# Fitting a minibinder to a RelE/ParE family toxin

The surface this binder covers is built from a pair of helices and the neighboring strands of a bacterial type II toxin-antitoxin system RelE/ParE family toxin. It is a patch of hydrophobic side chains bordered by glutamates and other polar groups. The binder, a 66-residue minibinder, meets it with its first and third helices.

Target sequence: MKYQVRFPGHSIEKKFEKFLLKIHPVSLQEEIMQDLSKLADNPRPYGEKAFKKLKLPIQFYQYVAQYRIRIGDYRMLYDVDDEKKIVWILALRRRSEKTYRT

Starting binder: MNNAQVVNFTFTKLKLVRDLRKAGRHRDAERVRKATIGALESFAKNLPLNGITHFIIRQALKQLRS

Backbone model:
Amino acid sequence: MKYQVRFPGHSIEKKFEKFLLKIHPVSLQEEIMQDLSKLADNPRPYGEKAFKKLKLPIQFYQYVAQYRIRIGDYRMLYDVDDEKKIVWILALRRRSEKTYRT
Amino acid sequence: MNNAQVVNFTFTKLKLVRDLRKAGRHRDAERVRKATIGALESFAKNLPLNGITHFIIRQALKQLRS
């Protein structure tokens, strides 16, 4: 079963690209892009530690990020529309260590 | 070539360029860089690639041309 992996619009794509280009080392950018391409074949990689369904989904315009994939210090936020067979890529964010207290 | 093959080609060549540079093989790295740019431009023009594969090609070309 194959999904299309898409950005919802130009603005989201440009924000994602701008953030991606600042990430170092460059091999980490490549890892993120490889994870993008993998979502077409498996939009919910259950069992992988990097994958999580968010407890509190995050709003992006008219889309809601229900899932994240962790790559190093970063996370990719996305949603899945099973009816249309689309994975909506919504954001690339740095993981926040400041909000986690032990 | 399909989307998966193009994606694999792209990352394989990016890594090869980096590895050749790290080994001090700069003329070989330049040869691979230039050939890869040409191949990726051809794939983007001639193959029915999806939007994410086009996005990946654009990022790779930015790296190779910088």
């Amino acid at each position: 079963m194959k999904y299309q992996v898409r950005f919802p619009g130009h603005s989201i794509e440009k924000k994602f690209e701008k953030f991606l280009l600042k990430i170092h080392p460059v091999s980490l950018q490549e890892e993120i892009m490889q994870d993008l391409s993998k979502l077409a074949d498996n939009p919910r990689p259950y069992g992988e530690k990097a994958f999580k369904k968010l407890k509190l989904p995050i709003q992006f315009y008219q889309y809601v990020a229900q899932y994240r994939i962790r790559i190093g210090d970063y996370r990719m936020l996305y949603d899945v529309d099973d009816e249309k067979k689309i994975v909506w890529i919504l954001a690339l964010r740095r993981r926040s260590e400041k909000t986690y207290r032990t | 070539m399909n989307n998966a093959q193009v994606v694999n080609f792209t990352f394989t060549k990016l890594k090869l360029v980096r590895d050749l540079r790290k080994a001090g093989r700069h003329r070989d790295a330049e040869r691979v860089r230039k050939a890869t740019i040409g191949a990726l431009e051809s794939f983007a023009k001639n193959l029915p690639l999806n939007g994410i594969t086009h996005f990946i090609i654009r990022q790779a070309l930015k790296q190779l041309r910088s």

All structures and outcomes here come from computational prediction, and none has been measured. Each candidate is made from the running best and compared with it.

## S42E

Predicted binding is unchanged by S42E, so the starting design remains the running best. Position 42 lies in the binder's second helix, where neither serine nor glutamate makes lasting contact with the toxin.

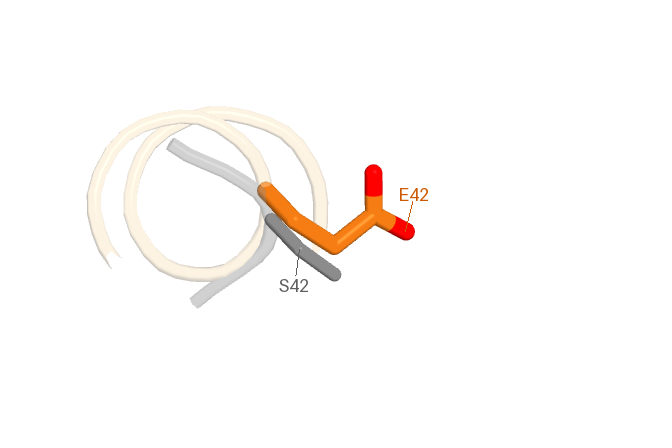
The S42E site, with no target residue near enough to draw; close-ups show old side chains in gray, new ones in orange and target residues in blue. Each close-up shows one of several predicted models, with close polar atoms joined by dashes; some don't hold up in repeat predictions, and the text doesn't count them.

## L14K, R18E and K62R

Together, L14K, R18E and K62R bring a large predicted loss, and the binder can no longer be placed reliably. In its first helix, Leu14 rested against the target's Glu30 and Arg18 formed a salt bridge with it. In the third, Lys62 paired with the target's Glu17. Reversing the charge at 18 could repel Glu30, but the three effects cannot be separated here.

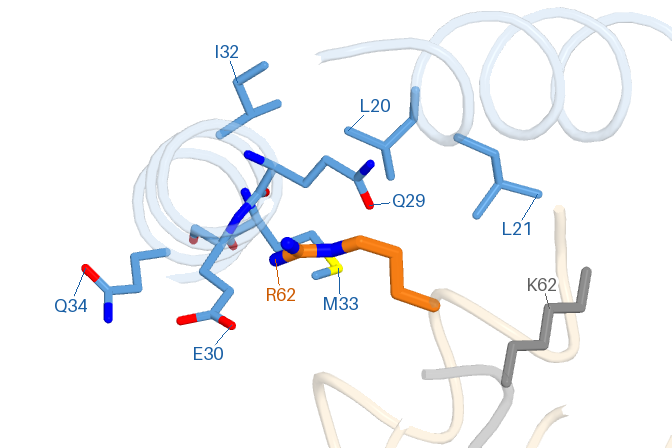
K62R overlaid on the earlier pose, with target residues including Leu20, Leu21, Glu30 and Met33.

## L14K

With L14K alone, predicted affinity falls sharply, again without a dependable pose. Lysine might seem a natural partner for the target's Glu30, but the binder's Arg18 already fills that role. Leucine's nonpolar contact, or its support of the binder's fold, probably matters more than another charge.

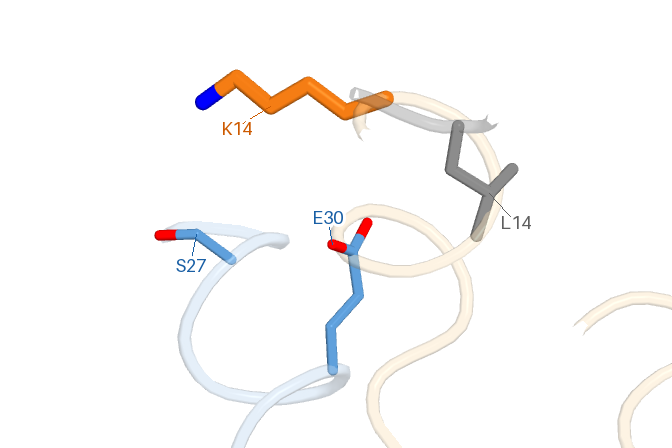
L14K overlaid on the earlier pose, beside the target's Ser27 and Glu30.

## F11Y and I56E

The pair F11Y and I56E is predicted to be very damaging and leaves the binding mode uncertain. The binder's Phe11 lay across the target's Glu30, Met33 and Gln34, while Ile56 met Met33 from the third helix. Burying a charge against methionine is a plausible cost, though the tyrosine may also contribute.

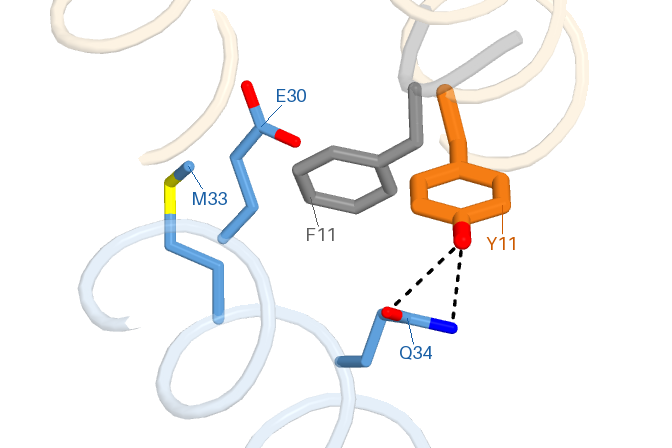
F11Y with the target's Glu30, Met33 and Gln34.

## F11E

F11E is expected to be a much weaker binder. The glutamate only grazes the target's Glu30 and Gln34 and loses the ring's contact with Met33. It seems to give up packing without gaining a bond, while bringing a negative charge close to Glu30.

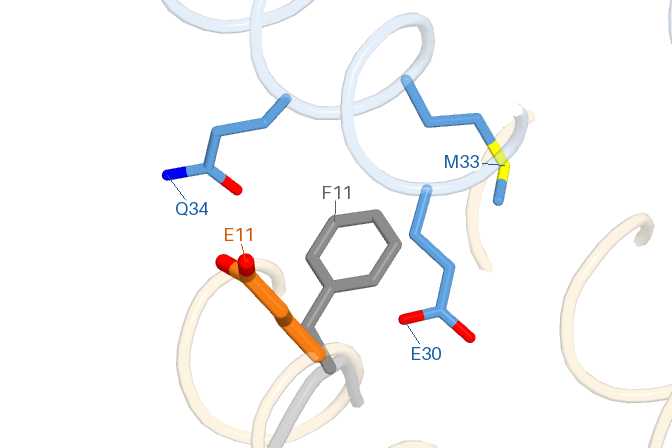
F11E beside the target's Glu30, Met33 and Gln34.

## S42E and I52F

Combining S42E with I52F gives a predicted gain, and both are carried into a new running best. In the binder's third helix, Ile52 touched the target's Val5 and Phe7. Phe52 keeps Val5 and reaches Leu36, Ser37 and Ile89, apparently filling more of the largely hydrophobic space between strand and helix. Since S42E was neutral alone and still makes no steady contact, the ring is the likely cause.

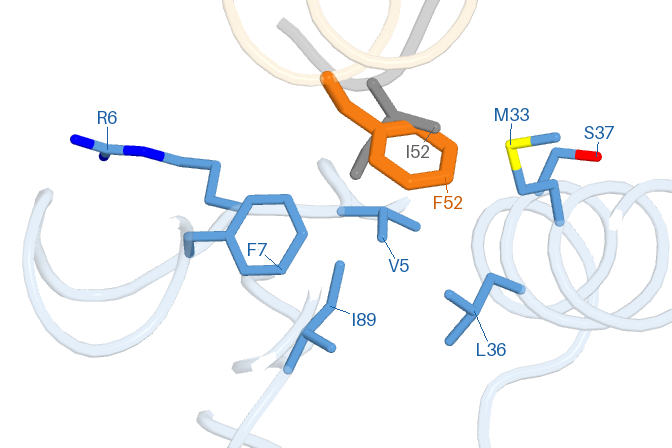
I52F among target residues including Val5, Phe7, Leu36, Ser37 and Ile89.

## A4V and F11I

Predicted binding is reduced with A4V and F11I. Binder position 4 only brushes the target's Lys2, before and after. Ile11 keeps the target's Met33 and Gln34 but no longer reaches Glu30. That lost coverage may explain the drop, although neither replacement is tested alone.

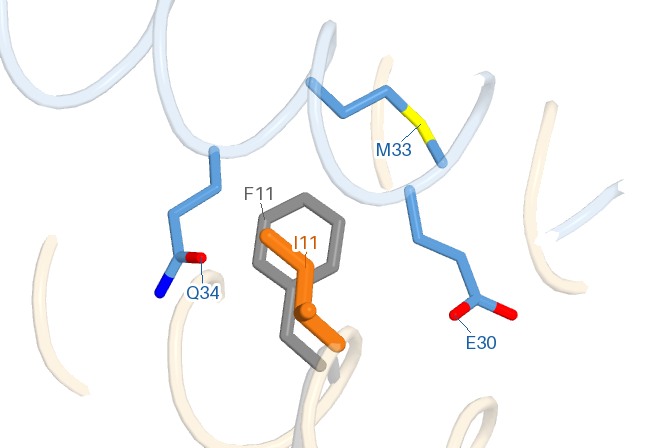
F11I with the target's Glu30, Met33 and Gln34.

## V7L and F55T

V7L with F55T produces a steep predicted loss. Binder position 7 stays in faint contact with the target's Ser37. In the third helix, however, Phe55 spanned the target's Phe7, Glu13, Phe16, Glu17 and Leu20, and threonine retains only Phe16 and Glu17. The binder's Gln59 also loses its hydrogen bond to Glu17. Removing the ring looks like the main cause, but V7L cannot be excluded.

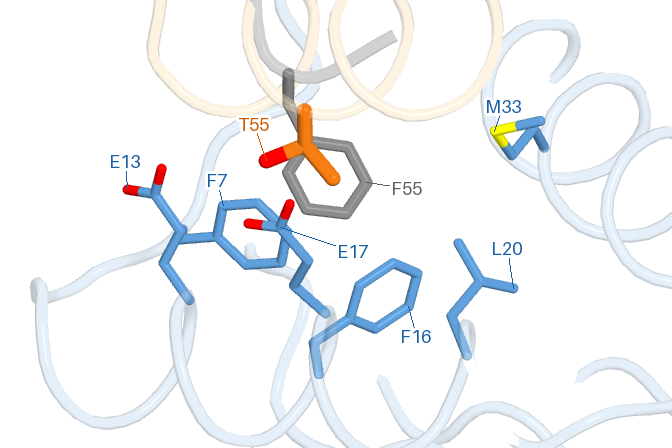
F55T among the target's Phe7, Glu13, Phe16, Glu17, Leu20 and Met33.

## F55Y

Predicted affinity falls a long way with F55Y. Tyrosine keeps the target's Phe7, Glu13 and Phe16, but trades Glu17 and Leu20 for Met33, and the binder's Gln59 and Lys62 lose packing nearby. A hydroxyl is costly to bury without a partner, so this site seems to need a ring that is entirely nonpolar.

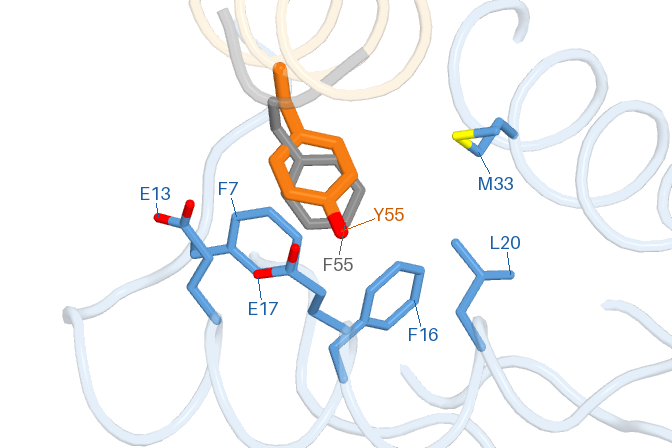
F55Y surrounded by the target's Phe7, Glu13, Phe16, Glu17, Leu20 and Met33.

## G38A

G38A is predicted to be tolerated, with no gain, and is not kept. Alanine generally suits a helix better than glycine, but this position in the binder's second helix has no steady hold on the target with either.

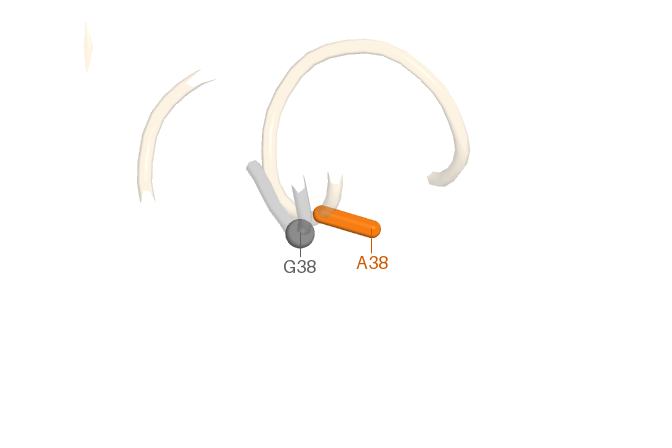
The G38A site, with no target residue close enough to show.

## H54Q

H54Q leaves predicted binding about the same, and the running best stands. Although it adjoins the binder's Phe55, neither histidine nor glutamine engages the toxin consistently. Contacts elsewhere shift, with no net benefit.

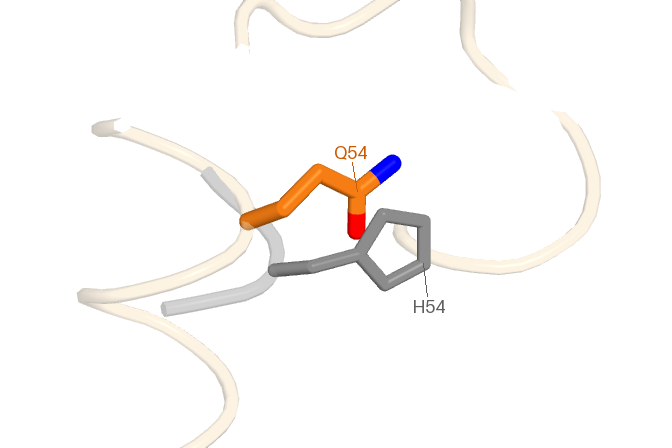
The H54Q site, with no target residue in drawing range.

## F11N, T12G and A23Q

Predicted affinity rises with F11N, T12G and A23Q, and all three join the running best. In place of phenylalanine's packing, Asn11 hydrogen-bonds to the target's Gln34 and the backbone of Glu30. The binder's Val7 now leans on Gln34, and Asn8 hydrogen-bonds to it. Positions 12 and 23, also in the first helix, make no steady contact before or after.

A neutral amide can both donate and accept hydrogen bonds, which may let it compensate for the ring where glutamate and isoleucine did not. The gain still belongs to the trio, since asparagine is not tested alone.

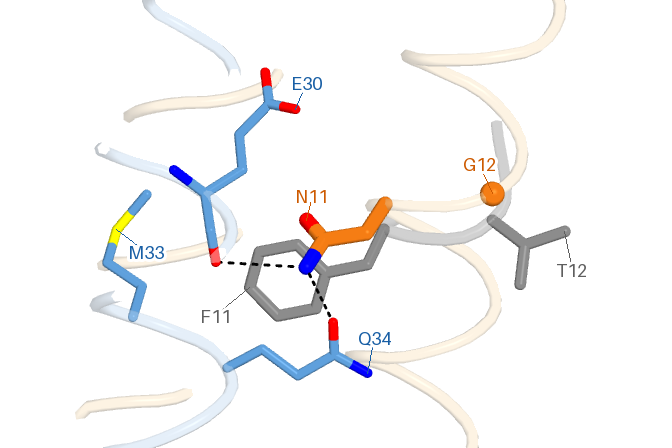
F11N and T12G, with the target's Glu30, Met33 and Gln34.

## F55S, I56L and K62R

The candidate carrying F55S, I56L and K62R is expected to be a far weaker binder, and no clear pose emerges. The binder's Phe55 filled its hydrophobic site, Ile56 touched the target's Met33, and Lys62 paired with Glu17. Shrinking the ring to serine is the most drastic change and fits the earlier losses at 55, though the conservative replacements may share the cost.

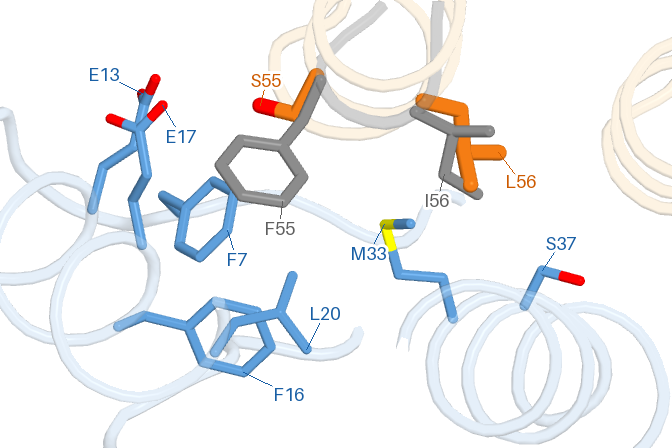
F55S and I56L overlaid on the earlier pose, with target residues including Phe7, Phe16, Leu20 and Met33.

## N50D

N50D is predicted to be advantageous and becomes the running best. In the loop before the binder's third helix, Asn50 touched the target's Arg6 and shared a backbone hydrogen bond with Phe7. Asp50 instead sits against Gln4 and Val5 and hydrogen-bonds to the Val5 backbone. No salt bridge to Arg6 appears, so the benefit may come from seating the loop better along the strand.

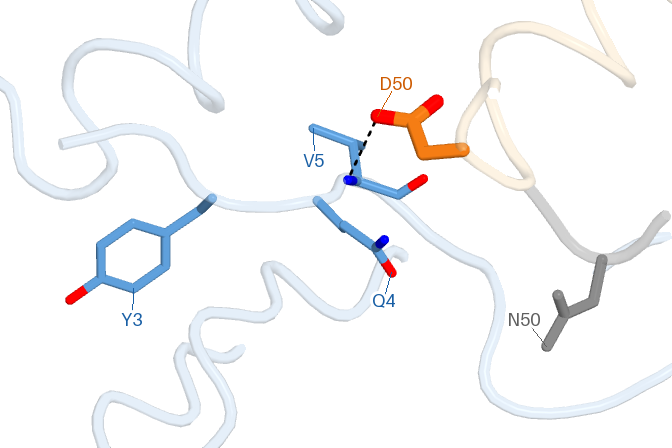
N50D, with the old binder overlaid on the new pose, beside the target's Tyr3, Gln4 and Val5.

## F52N

For F52N the predicted loss is large, and the binder's placement becomes unreliable. By now Phe52 contacts the target's Val5, Phe7, Phe16, Met33, Leu36, Ser37 and Ile89, and shares a backbone hydrogen bond with Val5. A small polar side chain probably leaves that pocket underfilled.

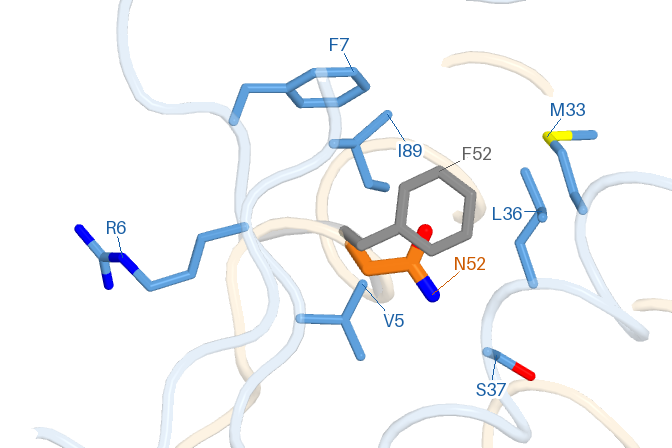
F52N overlaid on the earlier pose, among target residues including Val5, Phe7, Met33, Leu36 and Ile89.

## V7E

V7E greatly reduces predicted binding. The binder's Val7 rested on the target's Gln34, whereas glutamate hydrogen-bonds to Ser37. Meanwhile Asn8 and Asn11 lose their hydrogen bonds to the target, suggesting that the new bond comes at the expense of a more valuable network.

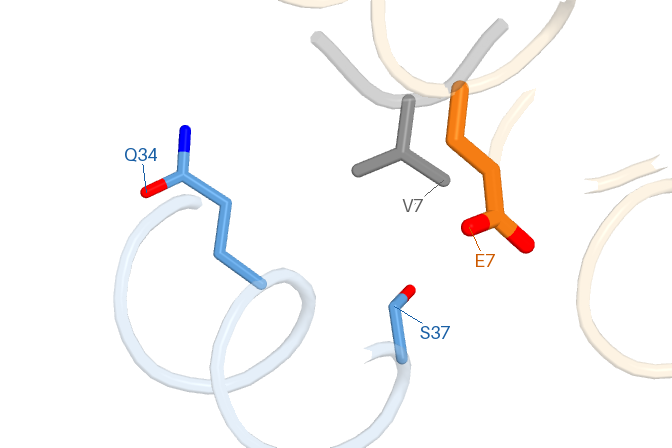
V7E with the target's Gln34 and Ser37.

## The final design

The overall best is the N50D candidate, carrying F11N, T12G, A23Q, S42E, N50D and I52F. Its predicted binding is much improved over the start, and its interface is modelled with confidence.

Final binder: MNNAQVVNFTNGKLKLVRDLRKQGRHRDAERVRKATIGALEEFAKNLPLDGFTHFIIRQALKQLRS

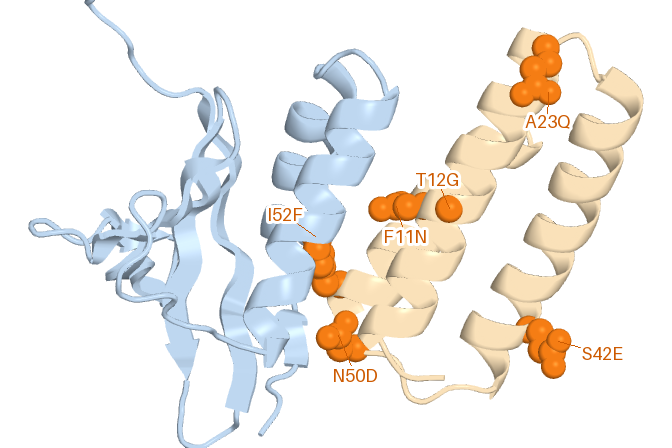
The final complex, with the target in pale blue, the binder in pale orange and side chains that differ from the start as orange spheres.

## What this target wants

The predictions favor two phenylalanines on the binder's third helix: Phe52 in the pocket around the target's Val5, Leu36 and Ile89, and Phe55 against Phe7, Phe16 and Leu20. They disfavor small polar residues at either position, and even tyrosine at 55. Beside them, Asp50 suits the target's strand.

On the first helix, they favor nonpolar Val7 and Leu14, with the neutral amides Asn8 and Asn11 bonding to the target's Gln34. Glutamate at 7 or 11 and lysine at 14 are best avoided.

The best modelled design also keeps Ile56 against the target's Met33 and answers the acidic rim, pairing binder Arg18 with Glu30, Arg58 with Glu13, and Gln59 and Lys62 with Glu17. None of these is tested alone. The replacements tried singly at 38, 42 and 54 make little predicted difference.